User: An arginine on the target's helical face looks like the most distinctive feature of this site. The binder is an antibody Fv, VH paired with VL, and the target is a DUF1330 domain-containing protein from Pseudomonadota. Here are the sequences to start from.
Target: MSAYVIMFRDSTHDPEGLKTYAELALRAPSAKIELVASSKLGRHRVLEGDTIEAAVILRFPEWEDALEWYESPEYQAARKHRLASGTFRAVLIEGMPAGAGE
Starting VH and VL: VH: EVQLQQSGPELVKPGASVKMSCKASGYTFTDSLMHWNKQSHGKSLEWIGYIDPDDGYTGYNHKFKGKATLTVDKSSSTAYMDVRTLTSEDSAVYYCGRSKDLILDYWGQGTTLTVSS VL: DVLMTQTPLSLPVSLGDQASISCRSSQTVLSFFGDFLLEWYLQKPGQSPKLLIYKVSNRASGVPDRFSGSGSGTDFTLKISRVEAEDLGVYYCFQSVKLPFTFGGGTKLEIK

A model of the two together, with the target as the first chain:
Amino acid sequence: MSAYVIMFRDSTHDPEGLKTYAELALRAPSAKIELVASSKLGRHRVLEGDTIEAAVILRFPEWEDALEWYESPEYQAARKHRLASGTFRAVLIEGMPAGAGE
Amino acid sequence: EVQLQQSGPELVKPGASVKMSCKASGYTFTDSLMHWNKQSHGKSLEWIGYIDPDDGYTGYNHKFKGKATLTVDKSSSTAYMDVRTLTSEDSAVYYCGRSKDLILDYWGQGTTLTVSS
Amino acid sequence: DVLMTQTPLSLPVSLGDQASISCRSSQTVLSFFGDFLLEWYLQKPGQSPKLLIYKVSNRASGVPDRFSGSGSGTDFTLKISRVEAEDLGVYYCFQSVKLPFTFGGGTKLEIK
Repeated sequence: MSAYVIMFRDSTHDPEGLKTYAELALRAPSAKIELVASSKLGRHRVLEGDTIEAAVILRFPEWEDALEWYESPEYQAARKHRLASGTFRAVLIEGMPAGAGE
Repeated sequence: EVQLQQSGPELVKPGASVKMSCKASGYTFTDSLMHWNKQSHGKSLEWIGYIDPDDGYTGYNHKFKGKATLTVDKSSSTAYMDVRTLTSEDSAVYYCGRSKDLILDYWGQGTTLTVSS
Repeated sequence: DVLMTQTPLSLPVSLGDQASISCRSSQTVLSFFGDFLLEWYLQKPGQSPKLLIYKVSNRASGVPDRFSGSGSGTDFTLKISRVEAEDLGVYYCFQSVKLPFTFGGGTKLEIK
């Protein structure tokens, strides 16, 4: 079953640190990541709760693929720069089987 | 002011290895990634891989894993690419290129490799 | 791998014409930070490639304003409003979002 990482960027105080994050994140195993939605590609509107700067939804073929990426030493090294540079929230959600909810 | 000066042309026999260089100037060598690209005669560009000069970390195009090896010498601000087990398919112009913020903004002049028996 | 498809492969023009070059990616080139990492390079005969446009629409230093880039998602366009002789060569699009980074096949801009 697919899995989804939903990540919000709530604020940024160090834009240069996010550039460092981007370069280091290249090292992480990203072959299985599919970008499904992005507030920069489309629009976003906060319906409830606090404002956000950006949001993304990443899809993985399996739950374990998302963990392999997120917990990889390469991604965790990049993540330190992301977390030092702004405020983020992230959640991993298991997807539904194909045809579920039909 | 950013300059990437590549080593001269190489004529080598099949089965040999070659090591080409790319000397950087005009910026802090360890602050940018160094990329390598291949262009066979009359064909498009192929990305080979990159190296981070700060810690030596490399990322390779799967097509070139085991074929190309990227290294750096921080003290001379020089990047190297070793291409092994040469065949005629390796004959190409090879470019180094610097990236900042993932933008490949400066290229070397190219090193022509000819693999001929 | 992200496949970058350029059209046309060859674009014959007269000087002063408008030129338009298309690049289509097999998947989005949107980074996690909301930038499209889609670049255009010009390789003049006997020269190395030179950066022309970065992040879809930003001209590199010294690039004339007759060059413009546009697009989003998977479809991108480079336009030259009035072609000059110095613009002749091969144009490549490039994505730097997903490893391996990939170039388009090239579009040769040449005089009719």
What holds the two together before any edit?

Expert: Everything here, structures and binding effects alike, is inferred by computation, and none of it is measured. Residues are counted sequentially along each chain. The arginine is target R27. In the starting model, VH D52 and D55 form salt bridges with it, and the side chain of VH Y57 packs on it and hydrogen-bonds to its backbone. VH D101 pairs with target K19 and makes a backbone hydrogen bond to target E23, but its negative charge also sits near E23's. VH L102 packs on target A22, E23 and L26. On the VL side, CDR-L1 offers L30, F32, F33 and F36 to a greasy area including target L18, Y21, A22, L35, L41 and L58. In CDR-L3, F101 packs on target L26, and K98 hydrogen-bonds to the backbone of target I33.

User: Start with CDR-H1. What does VH L33→F do?

Expert: This candidate ranks lower than the parent, which stays the starting design. VH L33 makes only slight contact with target L26, and the model can't place the phenylalanine reliably. The larger ring may simply fit less well, but the contacts can't confirm that.

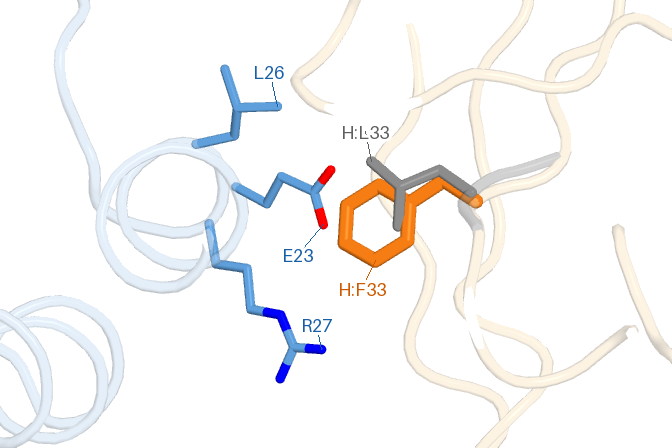
VH L33→F laid onto the parent's pose, with the old side chain gray, the new one orange and target E23, L26 and R27 blue. Here and below, any dashes link polar atoms that lie close in one sampled model; only those that persist from model to model count as bonds in the text.

User: Next, two VH edits together: Y57→F in CDR-H2 + D101→F in CDR-H3.

Expert: The pair is predicted to bind worse, so the parent is unchanged. Y57 starts with packing and a hydrogen bond at target R27, and D101 with its contacts to target K19 and E23. Neither new side chain has a dependable placement. Phenylalanine lacks both tyrosine's hydroxyl and aspartate's charge, which probably costs polar contacts, but the two effects can't be separated.

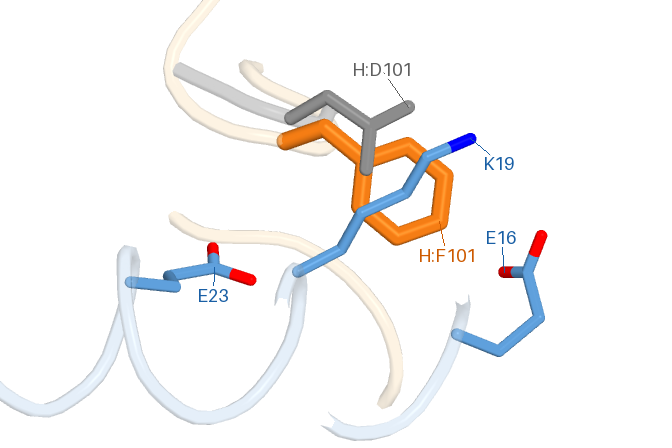
VH D101→F beside target E16, K19 and E23.

User: Now VL: F33→Y in CDR-L1 + L99→I in CDR-L3.

Expert: This candidate ranks higher and becomes the parent. VL F33 packs on target L18, Y21 and A22; Y33 keeps the last two and gains a backbone hydrogen bond to target R9. Position 99 touches target L26 only lightly before and after. Nearby, VL L30 now packs on target K40 and VL F32 on target W69. Tyrosine keeps the aromatic ring while adding polarity, which may suit this mixed surface, though the gain belongs to the pair.

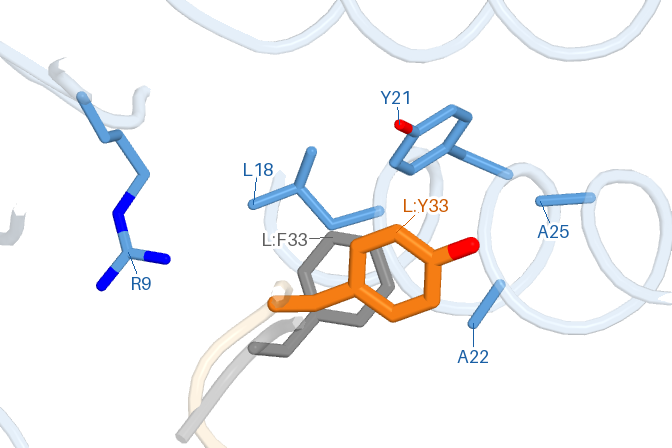
VL F33→Y near target R9, L18, Y21, A22 and A25.

User: From that parent, what about VH D101→Y + VL G34→S?

Expert: The combination is predicted to be beneficial, and it is the new parent. VH D101 gives up its salt bridge with target K19. Y101 packs on K19 instead, hydrogen-bonds to target E16 and keeps the backbone bond to E23. VL S34 gains a backbone hydrogen bond to target K40, where glycine has only slight contact. VH L33 now packs on E23, VH L102 adds a backbone bond to E23, and VL F32 reaches target I33. Removing a negative charge from beside E23 plausibly helps, but the edits aren't tested apart.

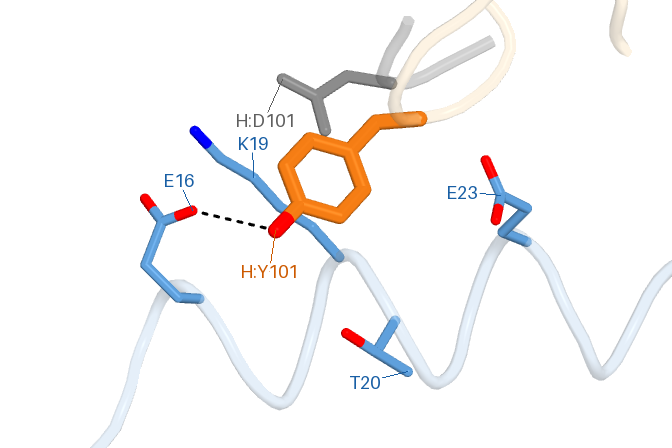
VH D101→Y among target E16, K19, T20 and E23.

User: Does VL S34→N, on its own, change anything?

Expert: It is predicted to be neutral, so the parent stays. N34 keeps the backbone bond to target K40, packs on that residue and adds a hydrogen bond to target S38. Meanwhile VL Y33 loses its packing on target Y75. The gain and the loss may roughly cancel.

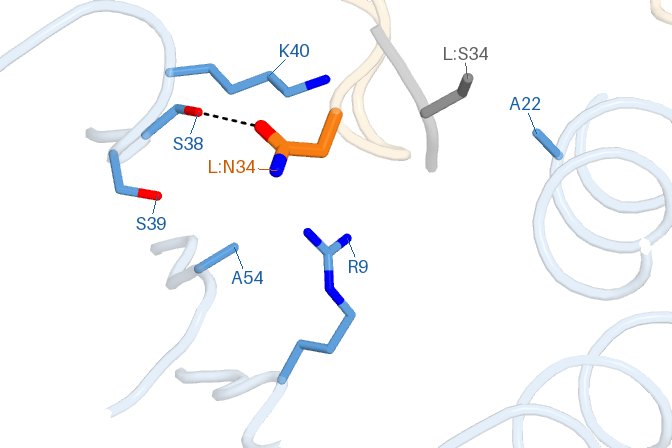
VL S34→N near target R9, A22, S38, S39, K40 and A54.

User: And VH Y101→H + VL S34→G?

Expert: This one ranks about level with the parent, which is kept. H101 repeats Y101's contacts with target E16, K19 and E23, and G34 still makes the backbone bond to target K40. Elsewhere, VH L102 loses its backbone bond to E23, VL F32 its packing on I33, and VL Y33 its hydrogen bond to target W69. The contacts don't show why those losses cost so little.

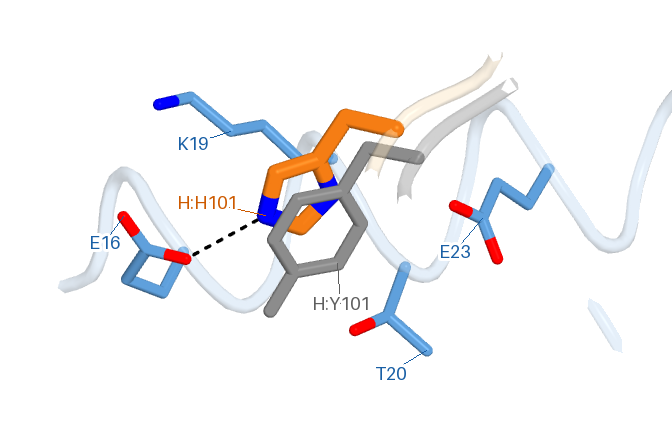
VH Y101→H with target E16, K19, T20 and E23.

User: Try VH Y101→L + VL D35→E, the second edit being in CDR-L1.

Expert: The pair is predicted to destabilize the complex strongly, and the parent stands. In the parent, VH Y101 bonds to target E16 and E23 and packs on K19, while VL D35 forms a salt bridge with target K40. Neither replacement is placed with confidence. Leucine's side chain can't hydrogen-bond to E16, a likely cost. Glutamate keeps the negative charge but is longer, and its share of the drop is unknown.

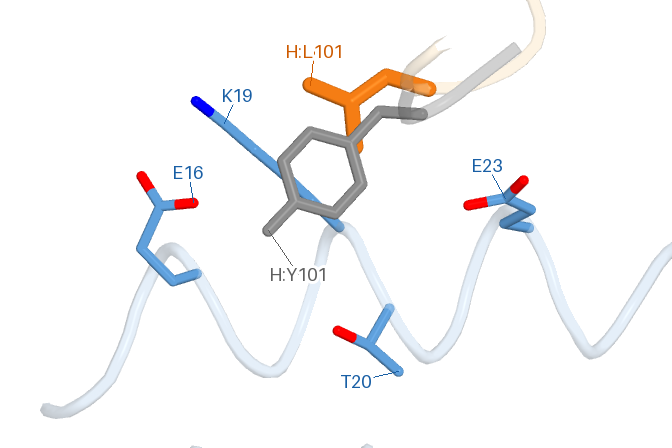
VH Y101→L facing target E16, K19, T20 and E23.

User: Back to VH, with L33→R + Y57→A.

Expert: This candidate ranks far lower, leaving the parent in place. VH L33 packs on target E23 and VH Y57 on target R27. The model offers no trustworthy position for either new residue. Alanine is probably too small to cover R27 as tyrosine does, but the arginine edit could matter just as much.

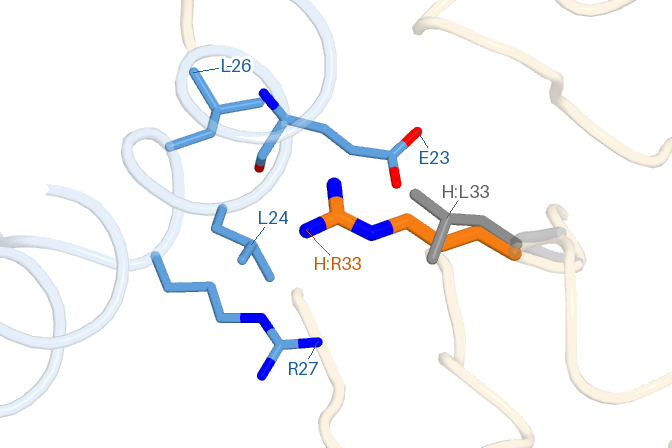
VH L33→R laid onto the parent's pose, near target E23, L24, L26 and R27.

User: What follows from VH D52→G + VL Y33→F?

Expert: A large predicted loss of binding follows, so the parent doesn't change. VH D52 has a salt bridge with target R27, and glycine has no charge to replace it. VL Y33 packs on target Y21, A22, A25 and Y75 and hydrogen-bonds to W69; phenylalanine keeps the ring but drops the hydroxyl. The new contacts can't be read reliably, and the harm can't be divided between the edits.

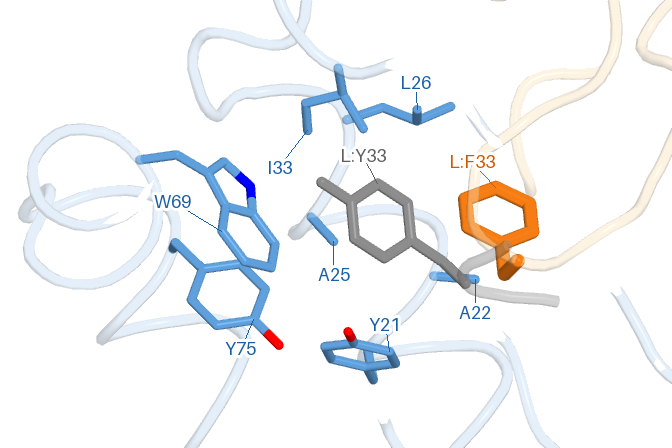
VL Y33→F surrounded by target Y21, A22, A25, L26, I33, W69 and Y75.

User: Consider VL L30→R in CDR-L1 by itself.

Expert: It is predicted to be strongly deleterious, and the parent is retained. L30 packs on target L35, K40 and L41, while R30 has no confident placement. A positive charge probably suits two leucines and a lysine poorly. Because this edit is alone, the drop can be assigned to it.

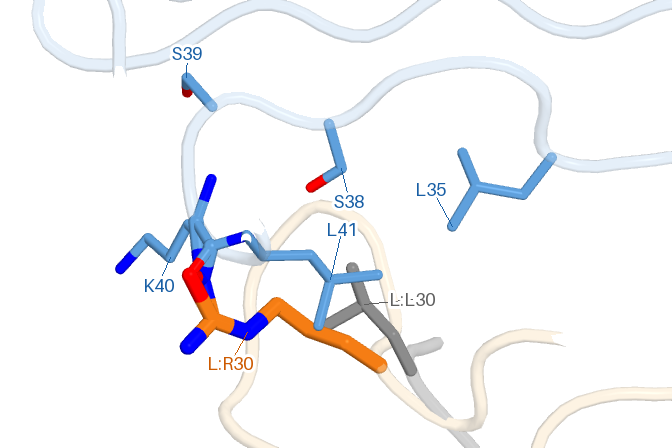
VL L30→R beside target L35, S38, S39, K40 and L41.

User: What if VH takes L33→F + Y101→R?

Expert: The complex is predicted to be much less stable, so the parent holds. VH L33 loses a dependable packing contact with target E23, and VH Y101 its contacts with E16, K19 and E23. L33→F also ranks lower alone, in the starting design. Arginine could attract E16 and E23 but repel K19, so charge doesn't settle the matter, and its own share is unclear.

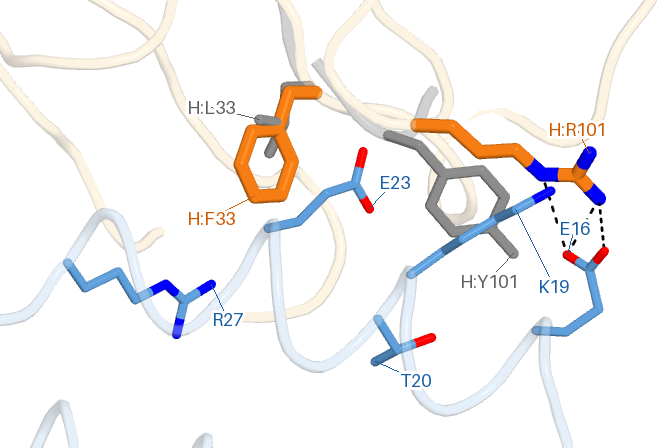
VH L33→F and Y101→R near target E16, K19, T20, E23 and R27.

User: At the same CDR-H3 position, what does VH Y101→G do alone?

Expert: It ranks higher and becomes the parent. Y101's hydrogen bond to target E16 and packing on K19 disappear, but G101 keeps the backbone bond to E23. VH L102 loses its own backbone bond to E23, while neighboring VH K100 forms a salt bridge with E16. Plausibly, the small glycine leaves room for that lysine. This gain does belong to a single edit.

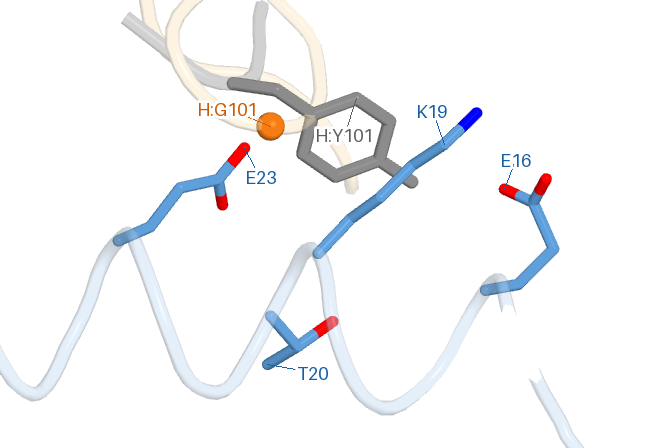
VH Y101→G by target E16, K19, T20 and E23.

User: Two places earlier in CDR-H3, how does VH S99→K fare?

Expert: It is predicted to bind far worse than the parent, which remains. Position 99 only grazes target E23 either way, but the modelled pose shifts. VH G101 loses its backbone bond to E23, VH L102 its packing on target L26, and VL Y33 its hydrogen bond to W69. The one listed gain is VL S34 packing on target L41. Lysine's greater size may disturb the loop, even though its charge is opposite to E23's.

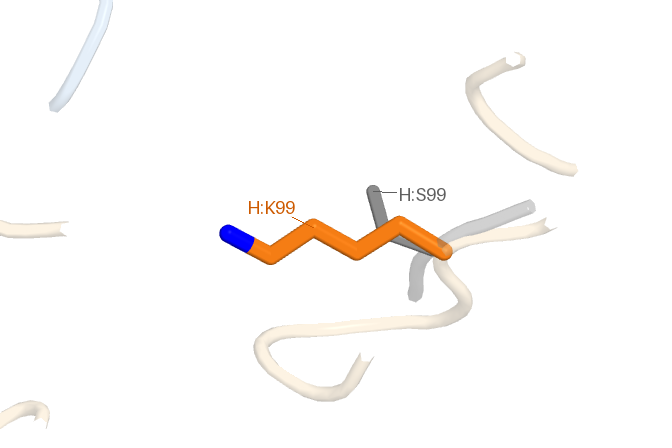
VH S99→K with the old binder laid onto the new pose, where no target residue is close enough to be drawn.

User: Next is VH G101→S + VL Y33→W.

Expert: Together they rank far lower, and the parent is kept. VH S101 preserves the backbone bond to target E23, but VH K100 loses its salt bridge with E16. VL W33 swaps Y33's surroundings for target M7, F8, R9, Y21, A54, V56 and F88, with a backbone bond to R9. VL I99 also stops packing on L26. Tryptophan's bulk may explain its new neighbors, yet more packing doesn't bring a better rank.

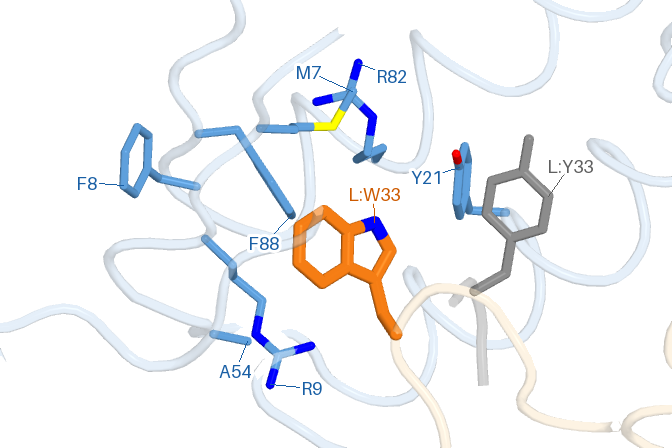
VL Y33→W with the old binder laid onto the new pose, near target M7, F8, R9, Y21, A54, R82 and F88.

User: In CDR-H2, what about VH Y50→L + D55→N?

Expert: The pair is predicted to be severely deleterious, so the parent stays. VH Y50 lightly touches target E23, L26 and R27, while VH D55 forms a salt bridge with R27. Neither new residue is placed reliably. Neutral asparagine can't restore that salt bridge, a probable cost, though the leucine edit may contribute too.

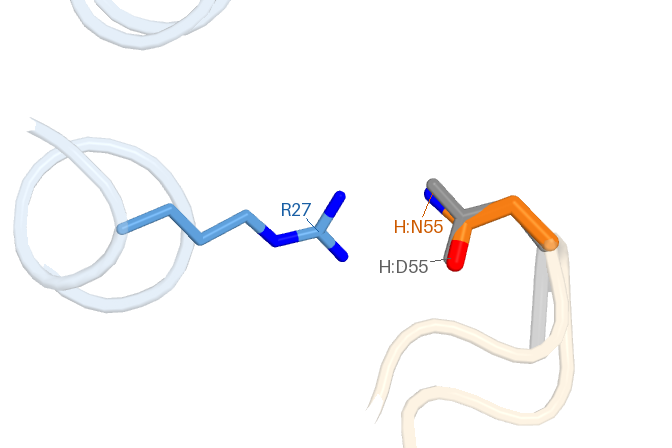
VH D55→N laid onto the parent's pose beside target R27.

User: And VH S99→K + VL F101→Y, the latter in CDR-L3?

Expert: This candidate is much less favorable than the parent, which carries on. VH S99 has slight contact with target E23 and VL F101 packs on target L26; neither replacement has a clear position. S99→K alone already brings a large predicted loss, so this result says little about the tyrosine.

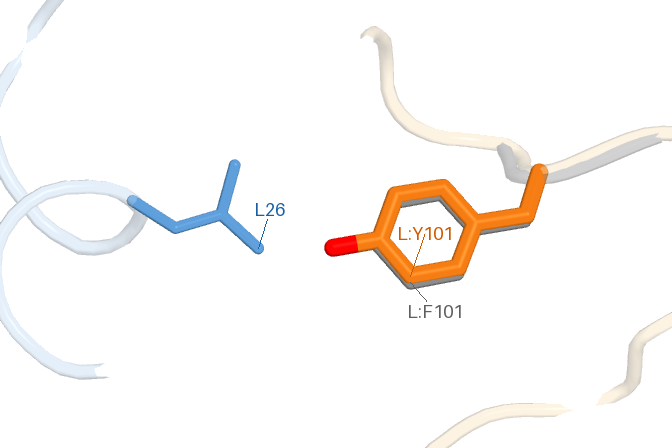
VL F101→Y laid onto the parent's pose beside target L26.

User: What of VH D52→A + VL F32→R?

Expert: The complex is predicted to be strongly destabilized, and the parent is unchanged. VH A52 only grazes target R27, although VH D54 picks up a salt bridge there. VL F32 packs on target I33, L35 and L58; R32 keeps I33 and L58 and hydrogen-bonds to the backbone of A25. VH Y50 gains packing on L26 and VH S99 a hydrogen bond to E23, while VL Y33 loses A22 and VL I99 loses L26. Arginine's charge probably sits poorly among those greasy residues, but D52→A may also contribute.

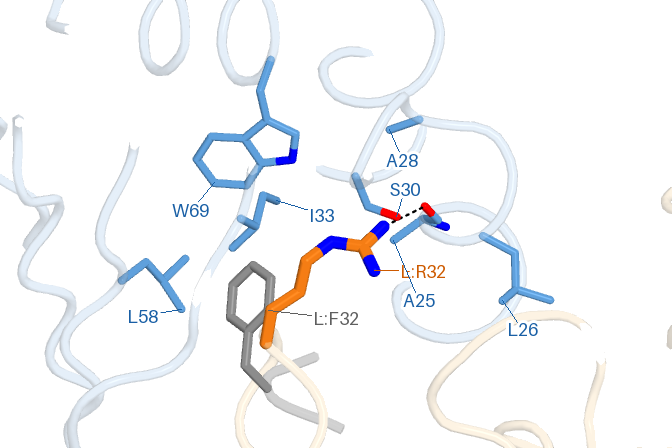
VL F32→R near target A25, L26, A28, S30, I33, L58 and W69.

User: Then VH G101→N + VL V97→A, the second in CDR-L3?

Expert: It ranks far below the parent, which is kept. VH N101 retains the backbone bond to target E23 and adds packing on K19, while VL position 97 touches L26 lightly before and after. However, VH K100 loses its salt bridge with E16, VH L33 its packing on E23, and VL I99 its packing on L26. The larger asparagine may crowd out the K100 contact, but the V97 edit isn't tested separately.

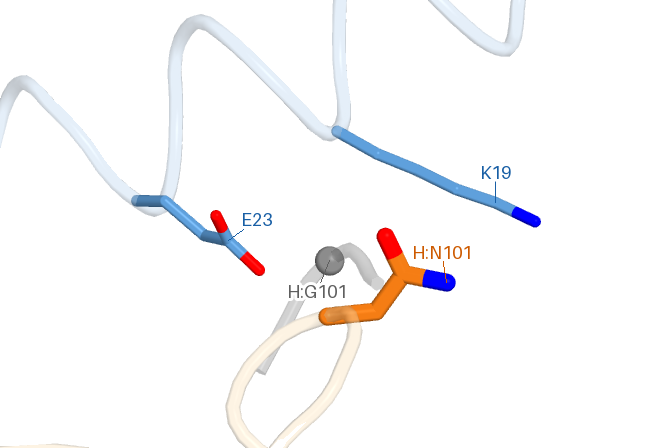
VH G101→N near target K19 and E23.

User: Which sequence stands at the end, and how does it compare with the start?

Expert: The parent carrying VH D101→G and VL F33→Y + G34→S + L99→I ranks best, and far above the starting design.
Final VH and VL: VH: EVQLQQSGPELVKPGASVKMSCKASGYTFTDSLMHWNKQSHGKSLEWIGYIDPDDGYTGYNHKFKGKATLTVDKSSSTAYMDVRTLTSEDSAVYYCGRSKGLILDYWGQGTTLTVSS VL: DVLMTQTPLSLPVSLGDQASISCRSSQTVLSFYSDFLLEWYLQKPGQSPKLLIYKVSNRASGVPDRFSGSGSGTDFTLKISRVEAEDLGVYYCFQSVKIPFTFGGGTKLEIK

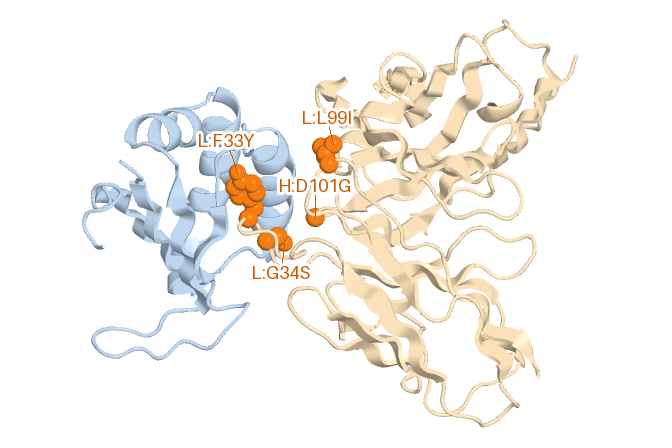
The whole final complex, with the target pale blue, the binder pale orange and the side chains that differ from the start shown as orange spheres.

User: So what does this target want from a binder?

Expert: The predictions favor acidic side chains at VH 52 and 55, facing target R27, with a tyrosine at VH 57 packed against it. Every candidate that replaces one of these ranks lower, but always with a second edit, so their individual weights remain uncertain.

In CDR-H3, they favor glycine at VH 101. It beats tyrosine in a direct comparison, keeps a backbone bond to target E23 and accompanies a salt bridge between VH K100 and target E16. Serine and asparagine rank far lower there, though each comes with a VL edit. Lysine at VH 99 is best avoided, as it does badly even alone. At VH 33, leucine is favored over phenylalanine.

On the VL side, the predictions favor greasy side chains at 30 and 32, against target I33, L35, L41 and L58. Arginine at 30 is clearly disfavored; at 32 the evidence is shared with another edit. Tyrosine looks best at VL 33, where it combines packing with a hydrogen bond to target W69, but phenylalanine and tryptophan are tested only in pairs. VL 34 is tolerant: asparagine performs about as well as serine, and glycine does too when paired with VH Y101→H. VL D35 is worth keeping for its salt bridge with target K40, though its replacement is never isolated.

The broad pattern is to match charge at R27, E16 and K40, keep the VL patch greasy, and avoid bulk in CDR-H3. An added contact is not enough by itself: several candidates gain one and still rank far lower.